Antibody variants against a polymerase beta nucleotidyltransferase domain-containing protein

Target, a polymerase beta nucleotidyltransferase domain-containing protein from Eubacteriales: MSEQIYSLDEIFAAVLPLLKKYHAERAILFGSYARQEADAASDIDLLVVGGKDFDLTDVLCIAEELHCALGKPVDVYELREINPQSALYDAILAEGVQIA

Starting antibody Fv, numbered sequentially along each chain: VH: EVQLVESGGGLVQPGGSLRLSCAASGFDILKYEMNWVRQAPGKGLEWVGEIELLILDSTTHYAESVKGRFTISRDDSKNSLYLQMNSLKTEDTAVYYCARLNEEYSGGNLPKLGLDPWGQGTTVTVSS VL: DIVMTQTPLSLSVTPGQPASISCKSSQSLLDGYGINYLNWVLQKPGQSPQRLIYEASNRDSGVPDRFSGSGSGTDFTLKISRVEAEDVGVYYCMQDRDLITFGQGTKLEIK

Co-folded model of the target and the binder:
Amino acid sequence: MSEQIYSLDEIFAAVLPLLKKYHAERAILFGSYARQEADAASDIDLLVVGGKDFDLTDVLCIAEELHCALGKPVDVYELREINPQSALYDAILAEGVQIA
Amino acid sequence: EVQLVESGGGLVQPGGSLRLSCAASGFDILKYEMNWVRQAPGKGLEWVGEIELLILDSTTHYAESVKGRFTISRDDSKNSLYLQMNSLKTEDTAVYYCARLNEEYSGGNLPKLGLDPWGQGTTVTVSS
Amino acid sequence: DIVMTQTPLSLSVTPGQPASISCKSSQSLLDGYGINYLNWVLQKPGQSPQRLIYEASNRDSGVPDRFSGSGSGTDFTLKISRVEAEDVGVYYCMQDRDLITFGQGTKLEIK
């Protein structure tokens, strides 16, 4: 269990190789890390924009690899999984920070 | 009920400019990819360009025939899509349609794609 | 750009008879989930285009079951089992796997 509160640059460095490996287009940070309110218990919340060549099942692989690399849970969503009418979608739109 | 209504078409001389509008109702235009498609008299449908969702930074793409002359934009306060057409040529004469790329969320199922709805079209005539 | 090729470009059909339209793409429209990004669009005389079939084989709401789409990858077919007078118009195949492109259109007329 990591007590570290990661910087955006540290998260970017972990995410970028996985976007290349899994053929995803972008990554957008949201939640407490994007709001700069994260504490040691905070999960990392990540939206992956995969595009039409992205295998949606690879979301789970990305989440696991990030968990291993960062030592804390990373919740990974793909844009197509998110209801555009949901509060989650609106939160990402308002506070999301593109890190890759 | 979702609806798209185009306006702004008219007669313009070669080299002139024109701005088309597309007013959306029943959905938030920022949450969908929007497209312009045109149809020259007696001809088929030709894609003109797109603007992606706001969450994708509203990135635009254009057909080669219009690249550098046409610009797509949106105004969220009016829920409207625009096509700015500059350096118009006679071959730009067409009915111009706006259309939404339908990526309906289906509760974990793959999205349904395709252009729906389409507007009624607005006519642009480029003639000396 | 993905090139879409329709055949025939014109079809004249006796009411009650079947019709078939072919569409071929220069690249596969099939993704890893088995979805074909192929649509059929109908433009009736004097009207805007309207979606008819999406994902190669799914009829849009309100489309009669005499319309059926089939095919996968690069080869697709639209069939009308029994043509009616209201079916006249121009049929386009359209792909949305990449930047949208259309076929040339097939004009359906009644003999």
């Amino acid at each position: 269990m990591s007590e570290q509160i990661y910087s955006l640059d540290e998260i970017f460095a972990a995410v970028l190789p996985l976007l290349k490996k899994y053929h995803a287009e972008r990554a957008i940070l949201f939640g407490s890390y994007a709001r700069q309110e994260a504490d040691a218990a905070s999960d990392i919340d990540l939206l992956v924009v995969g595009g039409k060549d992205f295998d949606l099942t690879d979301v789970l692989c990305i989440a696991e690899e990030l968990h291993c690399a960062l030592g804390k849970p990373v919740d990974v969503y793909e844009l197509r999984e998110i209801n555009p009418q949901s509060a989650l979608y609106d939160a990402i739109l308002a506070e999301g920070v593109q890190i890759a | 009920e979702v609806q798209l209504v185009e306006s702004g078409g008219g007669l313009v001389q070669p080299g002139g400019s024109l701005r088309l509008s597309c007013a959306a109702s029943g959905f938030d235009i920022l949450k969908y990819e929007m497209n312009w498609v045109r149809q020259a008299p007696g001809k088929g449908l030709e894609w003109v360009g797109e603007i992606e969702l706001l969450i994708l930074d509203s990135t635009t793409h254009y057909a080669e025939s219009v690249k550098g002359r046409f610009t797509i934009s949106r105004d969220d306060s009016k829920n409207s899509l625009y096509l700015q057409m500059n350096s118009l040529k006679t071959e730009d004469t067409a009915v111009y349609y706006c259309a939404r790329l339908n990526e309906e969320y289906s509760g974990g199922n793959l999205p349904k794609l395709g252009l729906d709805p389409w507007g009624q079209g607005t006519t642009v005539t480029v003639s000396s | 750009d993905i090139v879409m090729t329709q055949t025939p470009l014109s079809l004249s059909v006796t009411p009650g008879q079947p019709a078939s339209i072919s569409c071929k793409s220069s690249q596969s429209l099939l993704d890893g989930y088995g979805i074909n990004y192929l649509n059929w669009v109908l433009q009736k005389p004097g009207q805007s285009p309207q979606r008819l079939i999406y994902e190669a084989s799914n009829r849009d709401s309100g489309v009669p079951d005499r319309f059926s789409g089939s095919g996968s990858g690069t080869d697709f077919t639209l069939k009308i089992s029994r043509v009616e007078a209201e079916d006249v118009g121009v049929y386009y195949c359209m792909q949305d796997r990449d930047l949208i492109t259309f076929g040339q259109g097939t004009k359906l007329e009644i003999k």

All structures and binding outcomes here are computed predictions, not measurements.

1. Q: Heavy-chain Lys31 rests against target Pro84 and Tyr89, hydrogen-bonds to Pro84's backbone and salt-bridges to Asp90. Does mutating lysine 31 to leucine reduce affinity? A: Yes, predicted affinity decreases, so the starting design remains the baseline. No reliable pose emerges, but leucine cannot supply lysine's charge or side-chain hydrogen bond, which probably matters.

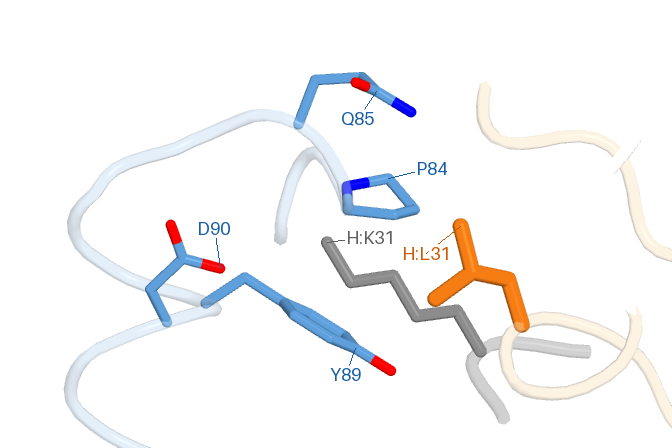
Heavy-chain lysine 31 (gray) to leucine (orange), with target Pro84, Tyr89 and Asp90 (blue). Each close-up shows one of several predicted models, with close polar atoms joined by dashes; the text follows the consensus of the predictions, so the two can differ.

2. Q: Heavy-chain Ile55 nestles against target Leu79, Tyr89 and Ile92, while heavy-chain Thr59 hydrogen-bonds to target Arg26. Is binding gained or reduced with isoleucine 55 to arginine and threonine 59 to glutamine? A: Greatly reduced, in the prediction. The pose is uncertain. A charge plausibly suits this hydrophobic helical patch poorly, though either mutation could contribute.

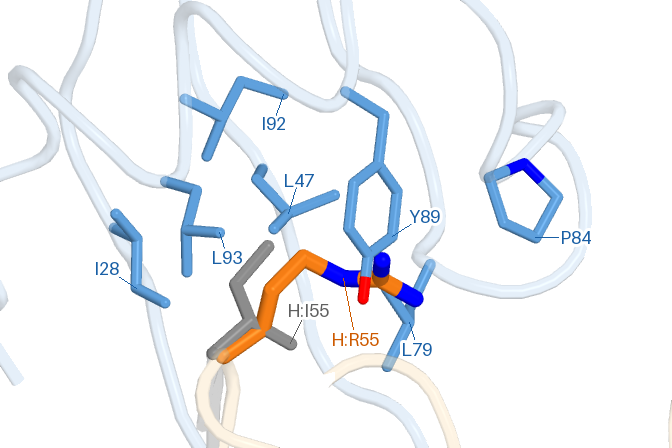
Heavy-chain isoleucine 55 to arginine, overlaid on the baseline pose near target Leu79, Tyr89 and Ile92.

3. Q: Light-chain Gly32 has no steady contact, and light-chain Asp96's backbone hydrogen-bonds to target Lys52. What happens with glycine 32 to alanine and aspartate 96 to tyrosine? A: Modelled binding improves, and both mutations enter the baseline. Ala32 forms a backbone-to-backbone hydrogen bond with Lys52, which Tyr96 only grazes. Light-chain Asp31 also meets Lys52, while heavy-chain Pro111 leaves target Arg80. A better fit around the Lys52 loop may explain the gain.

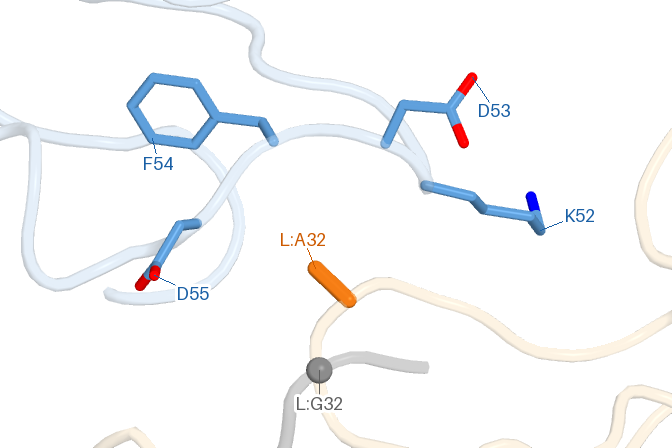
Light-chain glycine 32 to alanine, near target Lys52 and Asp53.

4. Q: Light-chain Arg97 touches target Lys52 and salt-bridges to Asp53. Does arginine 97 to tyrosine give better affinity than the baseline? A: No, predicted affinity is about equal, and the baseline stands. Tyr97 still touches Lys52 and hydrogen-bonds to it through its own backbone, perhaps offsetting the lost bridge. Heavy-chain Leu56 stops packing against target Arg26.

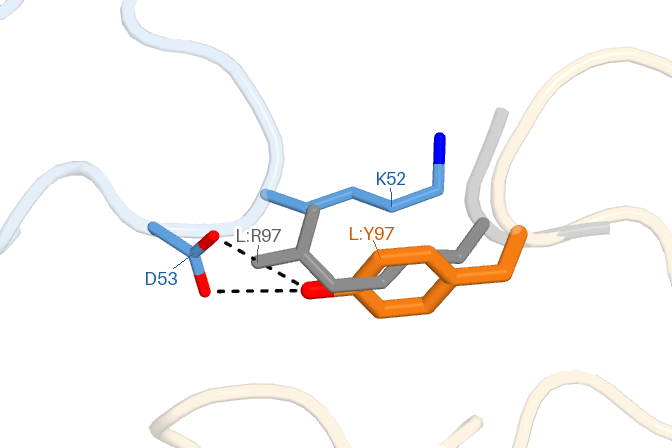
Light-chain arginine 97 to tyrosine, near target Lys52 and Asp53.

5. Q: Heavy-chain Tyr105 lies along target Glu81, Ile82 and Asn83, and light-chain Ala32 bonds to target Lys52's backbone. What happens in the design with tyrosine 105 to lysine and alanine 32 to arginine? A: Binding is expected to go down. Arg32 salt-bridges to target Asp55 and bonds to Asp53's backbone, but Lys105 merely brushes target Arg80 and Ile82. Losing the aromatic packing and Lys52 bond may outweigh those additions.

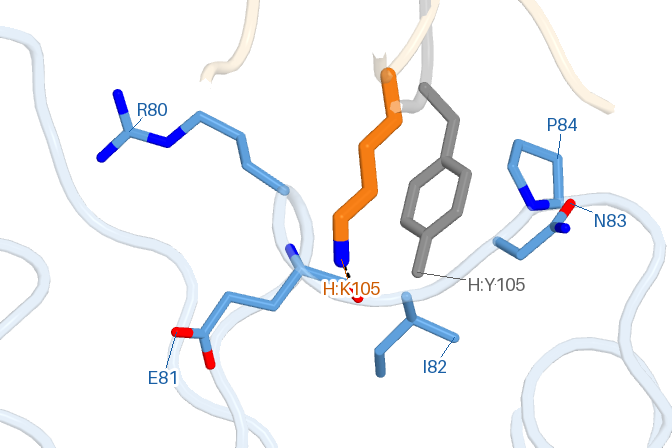
Heavy-chain tyrosine 105 to lysine, beside target Arg80 through Pro84.

6. Q: Heavy-chain Ile55 contacts target Leu47, Leu79, Tyr89, Ile92 and Leu93, while light-chain Ala32 holds target Lys52's backbone. Do isoleucine 55 to tyrosine and alanine 32 to methionine reduce affinity? A: Yes, computed affinity falls sharply. The binder cannot be placed reliably. Both replacements are larger, so crowding at either site is plausible.

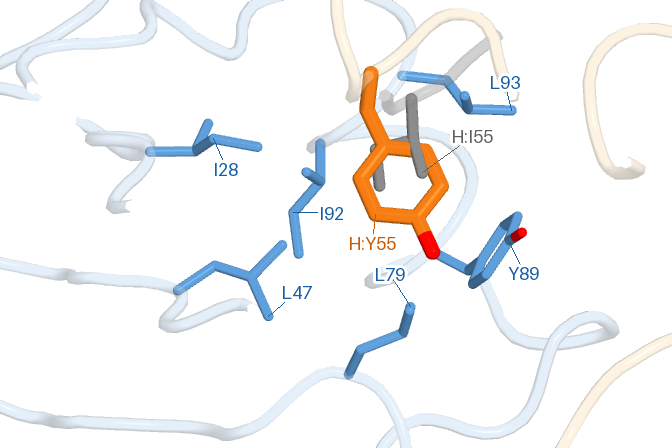
Heavy-chain isoleucine 55 to tyrosine, near target Leu79, Tyr89 and Ile92.

7. Q: Light-chain Tyr33 touches target Asp55 and Leu56, hydrogen-bonding to the latter's backbone. Is binding gained or reduced with tyrosine 33 to asparagine? A: Gained, by prediction, making this the baseline. Asn33 bonds to the backbones of target Phe54 and Leu56, suggesting that a compact amide fits well here. Target Arg26 switches its salt bridge from heavy-chain Glu52 to Asp57 and loses its bond to heavy-chain Leu56's backbone.

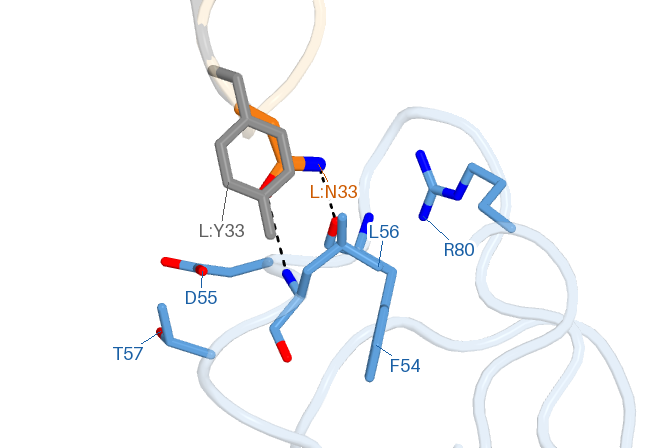
Light-chain tyrosine 33 to asparagine, near target Phe54, Asp55 and Leu56.

8. Q: Heavy-chain Leu54 touches target Leu93, and its neighbour Ile55 meets target Leu79, Tyr89, Ile92 and Leu93. What happens with leucine 54 to methionine and isoleucine 55 to threonine? A: Predicted binding gets much weaker. Met54 keeps the Leu93 contact, whereas Thr55 only skims the patch. Smaller, polar threonine probably fills it poorly, although the mutations are not tested separately.

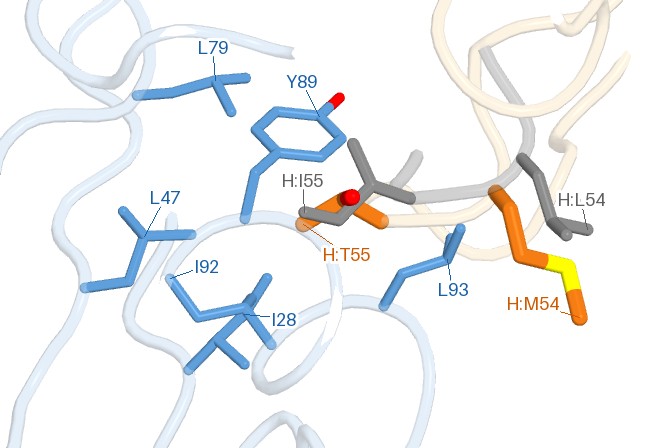
Heavy-chain leucine 54 to methionine and isoleucine 55 to threonine, near target Tyr89, Ile92 and Leu93.

9. Q: Heavy-chain Lys31 engages target Pro84, Tyr89 and Asp90, while heavy-chain Leu53 grazes Tyr89. Do lysine 31 to tyrosine and leucine 53 to proline give better affinity than the baseline? A: No, modelled affinity is poorer. Pro53 likewise grazes Tyr89. Tyr31 keeps the packing, but loses the Pro84 backbone bond and replaces the Asp90 salt bridge with a hydrogen bond. As with leucine there, the missing charge may matter.

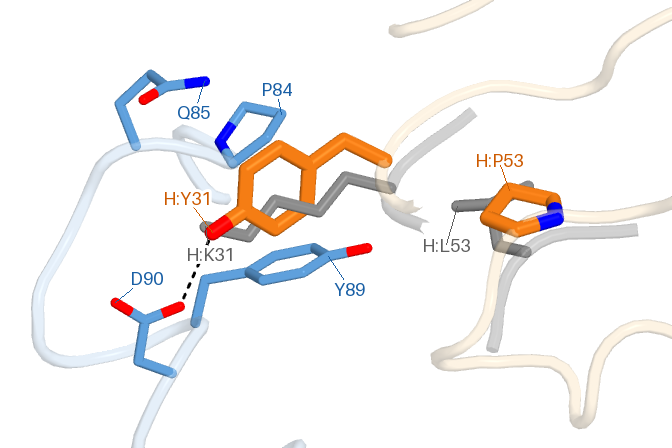
Heavy-chain lysine 31 to tyrosine and leucine 53 to proline, near target Pro84, Tyr89 and Asp90.

10. Q: Heavy-chain Leu56 sits against target Arg26, Val49 and Leu79, and light-chain Tyr37 against target Lys52. What happens in the design with leucine 56 to phenylalanine and tyrosine 37 to glutamate? A: Binding is expected to drop steeply. Without a dependable pose the cause is unclear: phenylalanine may crowd its site, or glutamate may sacrifice useful ring packing.

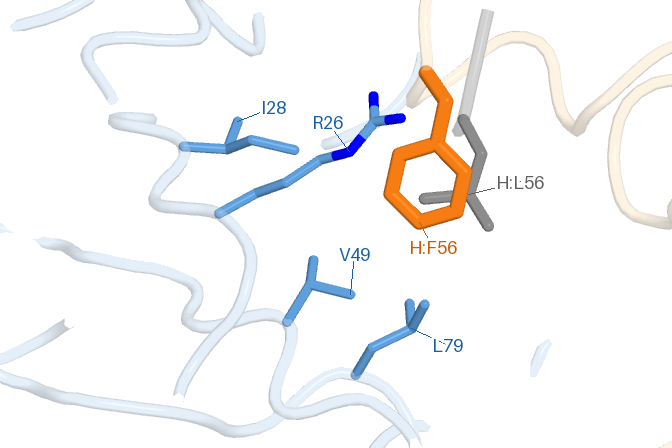
Heavy-chain leucine 56 to phenylalanine, near target Arg26, Val49 and Leu79.

11. Q: Light-chain Ala32 bonds to target Lys52's backbone and touches Asp53, while light-chain Tyr37 leans on Lys52. Do alanine 32 to tryptophan and tyrosine 37 to tryptophan reduce affinity? A: Yes, predicted affinity decreases. Trp37 retains Lys52, but Trp32 bonds to Asp53's backbone instead. Salt bridges rearrange, and heavy-chain Tyr105 leaves target Ile82 and Asn83, so the added bulk may shift the binder.

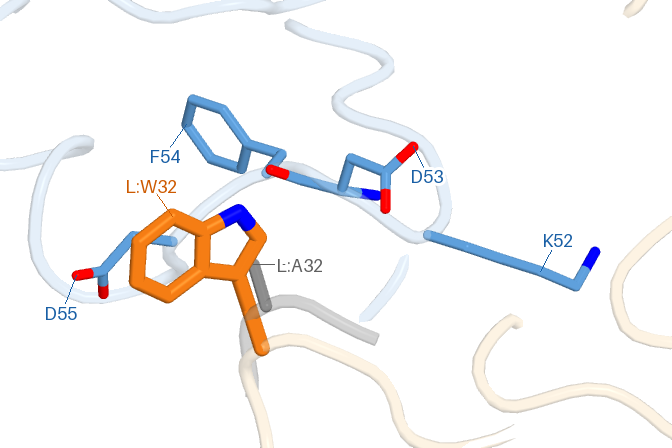
Light-chain alanine 32 to tryptophan, near target Lys52 and Asp53.

12. Q: Heavy-chain Tyr32 brushes target Gln85, and heavy-chain Ile55 contacts target Leu79, Tyr89, Ile92 and Leu93. Is binding gained or reduced with tyrosine 32 to threonine and isoleucine 55 to leucine? A: Gained, as computed, and both join the baseline. Thr32 has no stable contact, and Leu55 rests on Tyr89 and Ile92. Leucine preserves size and hydrophobicity, but the contacts do not explain the improvement.

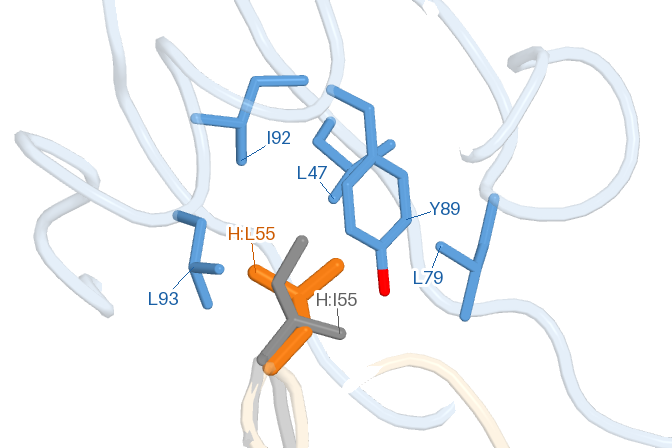
Heavy-chain isoleucine 55 to leucine, near target Tyr89, Ile92 and Leu93.

13. Q: Light-chain Asp31 and Arg97 both touch target Lys52, and Arg97 salt-bridges to target Asp53. What happens with aspartate 31 to tryptophan and arginine 97 to tyrosine? A: Modelled binding gets far weaker. Both still touch Lys52, and Trp31 reaches target Gly51. However, the bridge disappears, as do the bonds from light-chain Ala32 and Asn33 to target Lys52 and Phe54, respectively. Tyr97 alone is roughly neutral in design 4, so Trp31 disturbing its loop is the likelier cause.

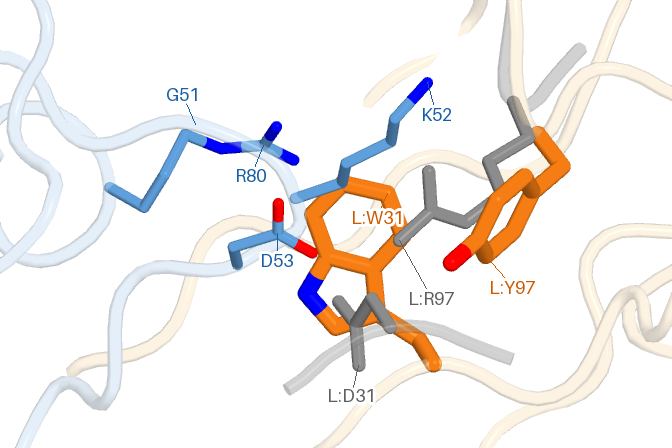
Light-chain aspartate 31 to tryptophan and arginine 97 to tyrosine, near target Gly51, Lys52 and Asp53.

14. Q: Heavy-chain Leu53 grazes target Tyr89, heavy-chain Tyr105 covers target Glu81 through Pro84, and light-chain Asp31 touches target Lys52. What happens in the design with leucine 53 to phenylalanine, tyrosine 105 to aspartate and aspartate 31 to tyrosine? A: Predicted binding goes far down. No trustworthy pose results. Losing the ring at 105 or adding bulk at the other sites could be responsible.

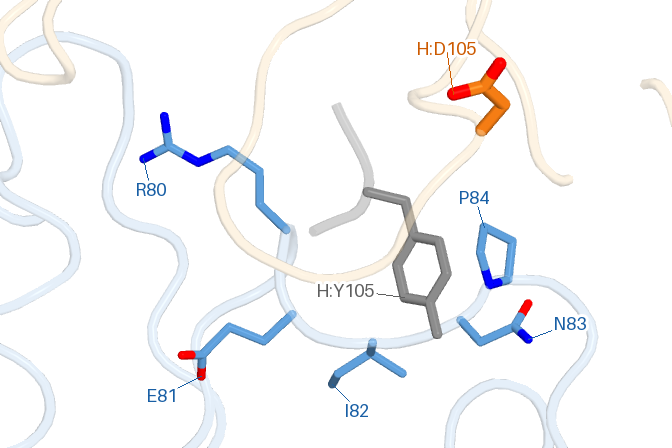
Heavy-chain tyrosine 105 to aspartate, overlaid on the baseline pose beside target Arg80 through Pro84.

15. Q: Heavy-chain Leu55 meets target Tyr89 and Ile92, and heavy-chain Tyr105 lines target Glu81 through Pro84. Do leucine 55 to tyrosine and tyrosine 105 to phenylalanine reduce affinity? A: Yes, computed affinity decreases greatly. The binding geometry is unresolved. Together with design 6, this suggests tyrosine is too bulky at 55, though losing the hydroxyl at 105 may also count.

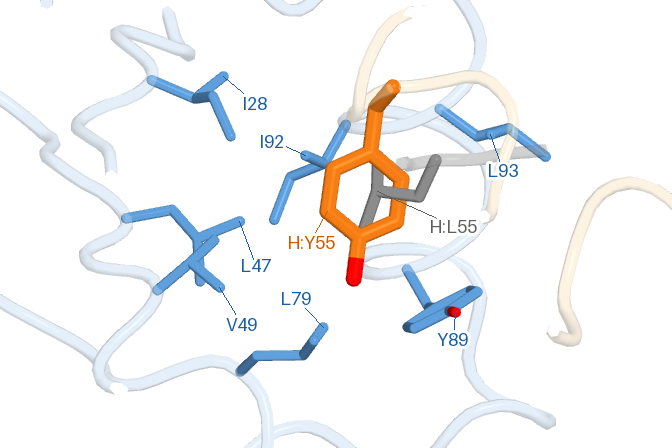
Heavy-chain leucine 55 to tyrosine, near target Leu79, Tyr89 and Ile92.

16. Q: Heavy-chain Thr32 lacks a steady contact, heavy-chain Leu53 skims target Tyr89, and light-chain Arg97 engages target Lys52 and Asp53. Do threonine 32 to tyrosine, leucine 53 to proline and arginine 97 to tyrosine give better affinity than the baseline? A: Yes, predicted affinity is better, and all three are kept. The restored Tyr32 meets target Pro84, Pro53 still skims Tyr89, and Tyr97 holds Lys52 through packing and a backbone hydrogen bond. Heavy-chain Tyr105 leaves target Asn83 for target Leu56 and Arg80's backbone. The loops may settle better together, but no single mutation can be credited.

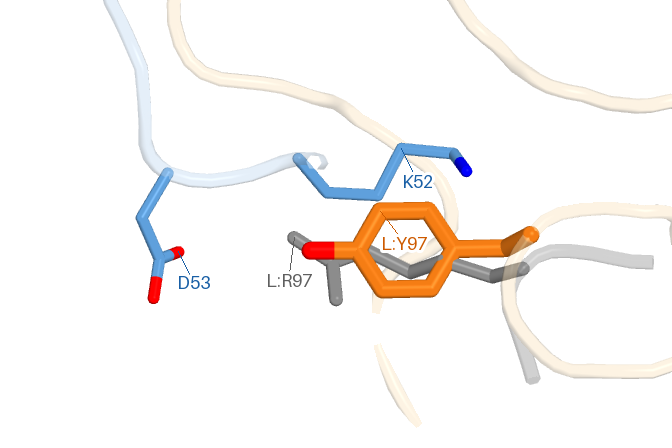
Light-chain arginine 97 to tyrosine, beside target Lys52 and Asp53.

Design 16 ranks best, with a confidently modelled interface and far better predicted binding than the start. It carries heavy-chain Pro53 and Leu55, and light-chain Ala32, Asn33, Tyr96 and Tyr97.

Final sequence: VH: EVQLVESGGGLVQPGGSLRLSCAASGFDILKYEMNWVRQAPGKGLEWVGEIEPLLLDSTTHYAESVKGRFTISRDDSKNSLYLQMNSLKTEDTAVYYCARLNEEYSGGNLPKLGLDPWGQGTTVTVSS VL: DIVMTQTPLSLSVTPGQPASISCKSSQSLLDANGINYLNWVLQKPGQSPQRLIYEASNRDSGVPDRFSGSGSGTDFTLKISRVEAEDVGVYYCMQYYDLITFGQGTKLEIK

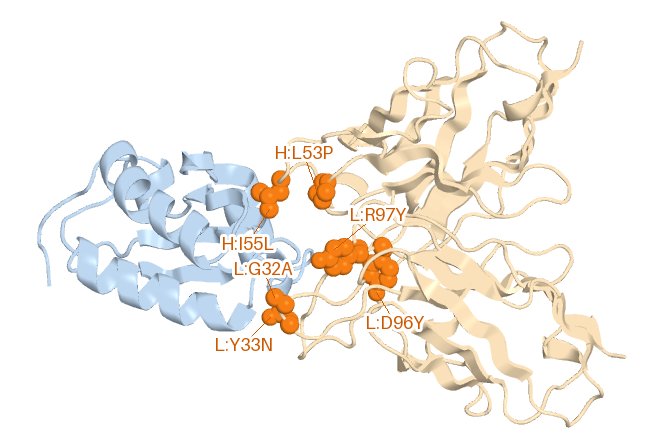
The final complex, with the target pale blue, the binder pale orange and side chains that differ from the start as orange spheres.

On the heavy chain, the predictions favor medium-sized aliphatic side chains at 54 to 56, against target Val49, Leu79, Tyr89, Ile92 and Leu93. Around them, they favor a positive lysine at 31 for target Asp90, an acidic partner such as Asp57 for target Arg26, and tyrosine at 105 beside target Arg80.

On the light chain, they favor compact Asp31, Ala32 and Asn33 along the target's Lys52 loop, with the latter two hydrogen-bonding to the target backbone. Light-chain Tyr37 and Tyr97 flank Lys52, and heavy-chain Glu103 pairs with its charge.

The predictions disfavor charged, polar or aromatic replacements at heavy-chain 55, removing the charge at heavy-chain 31 or the tyrosine at heavy-chain 105, and bulky residues at light-chain 31 or 32. Most of these cautions are inferred from designs with more than one mutation.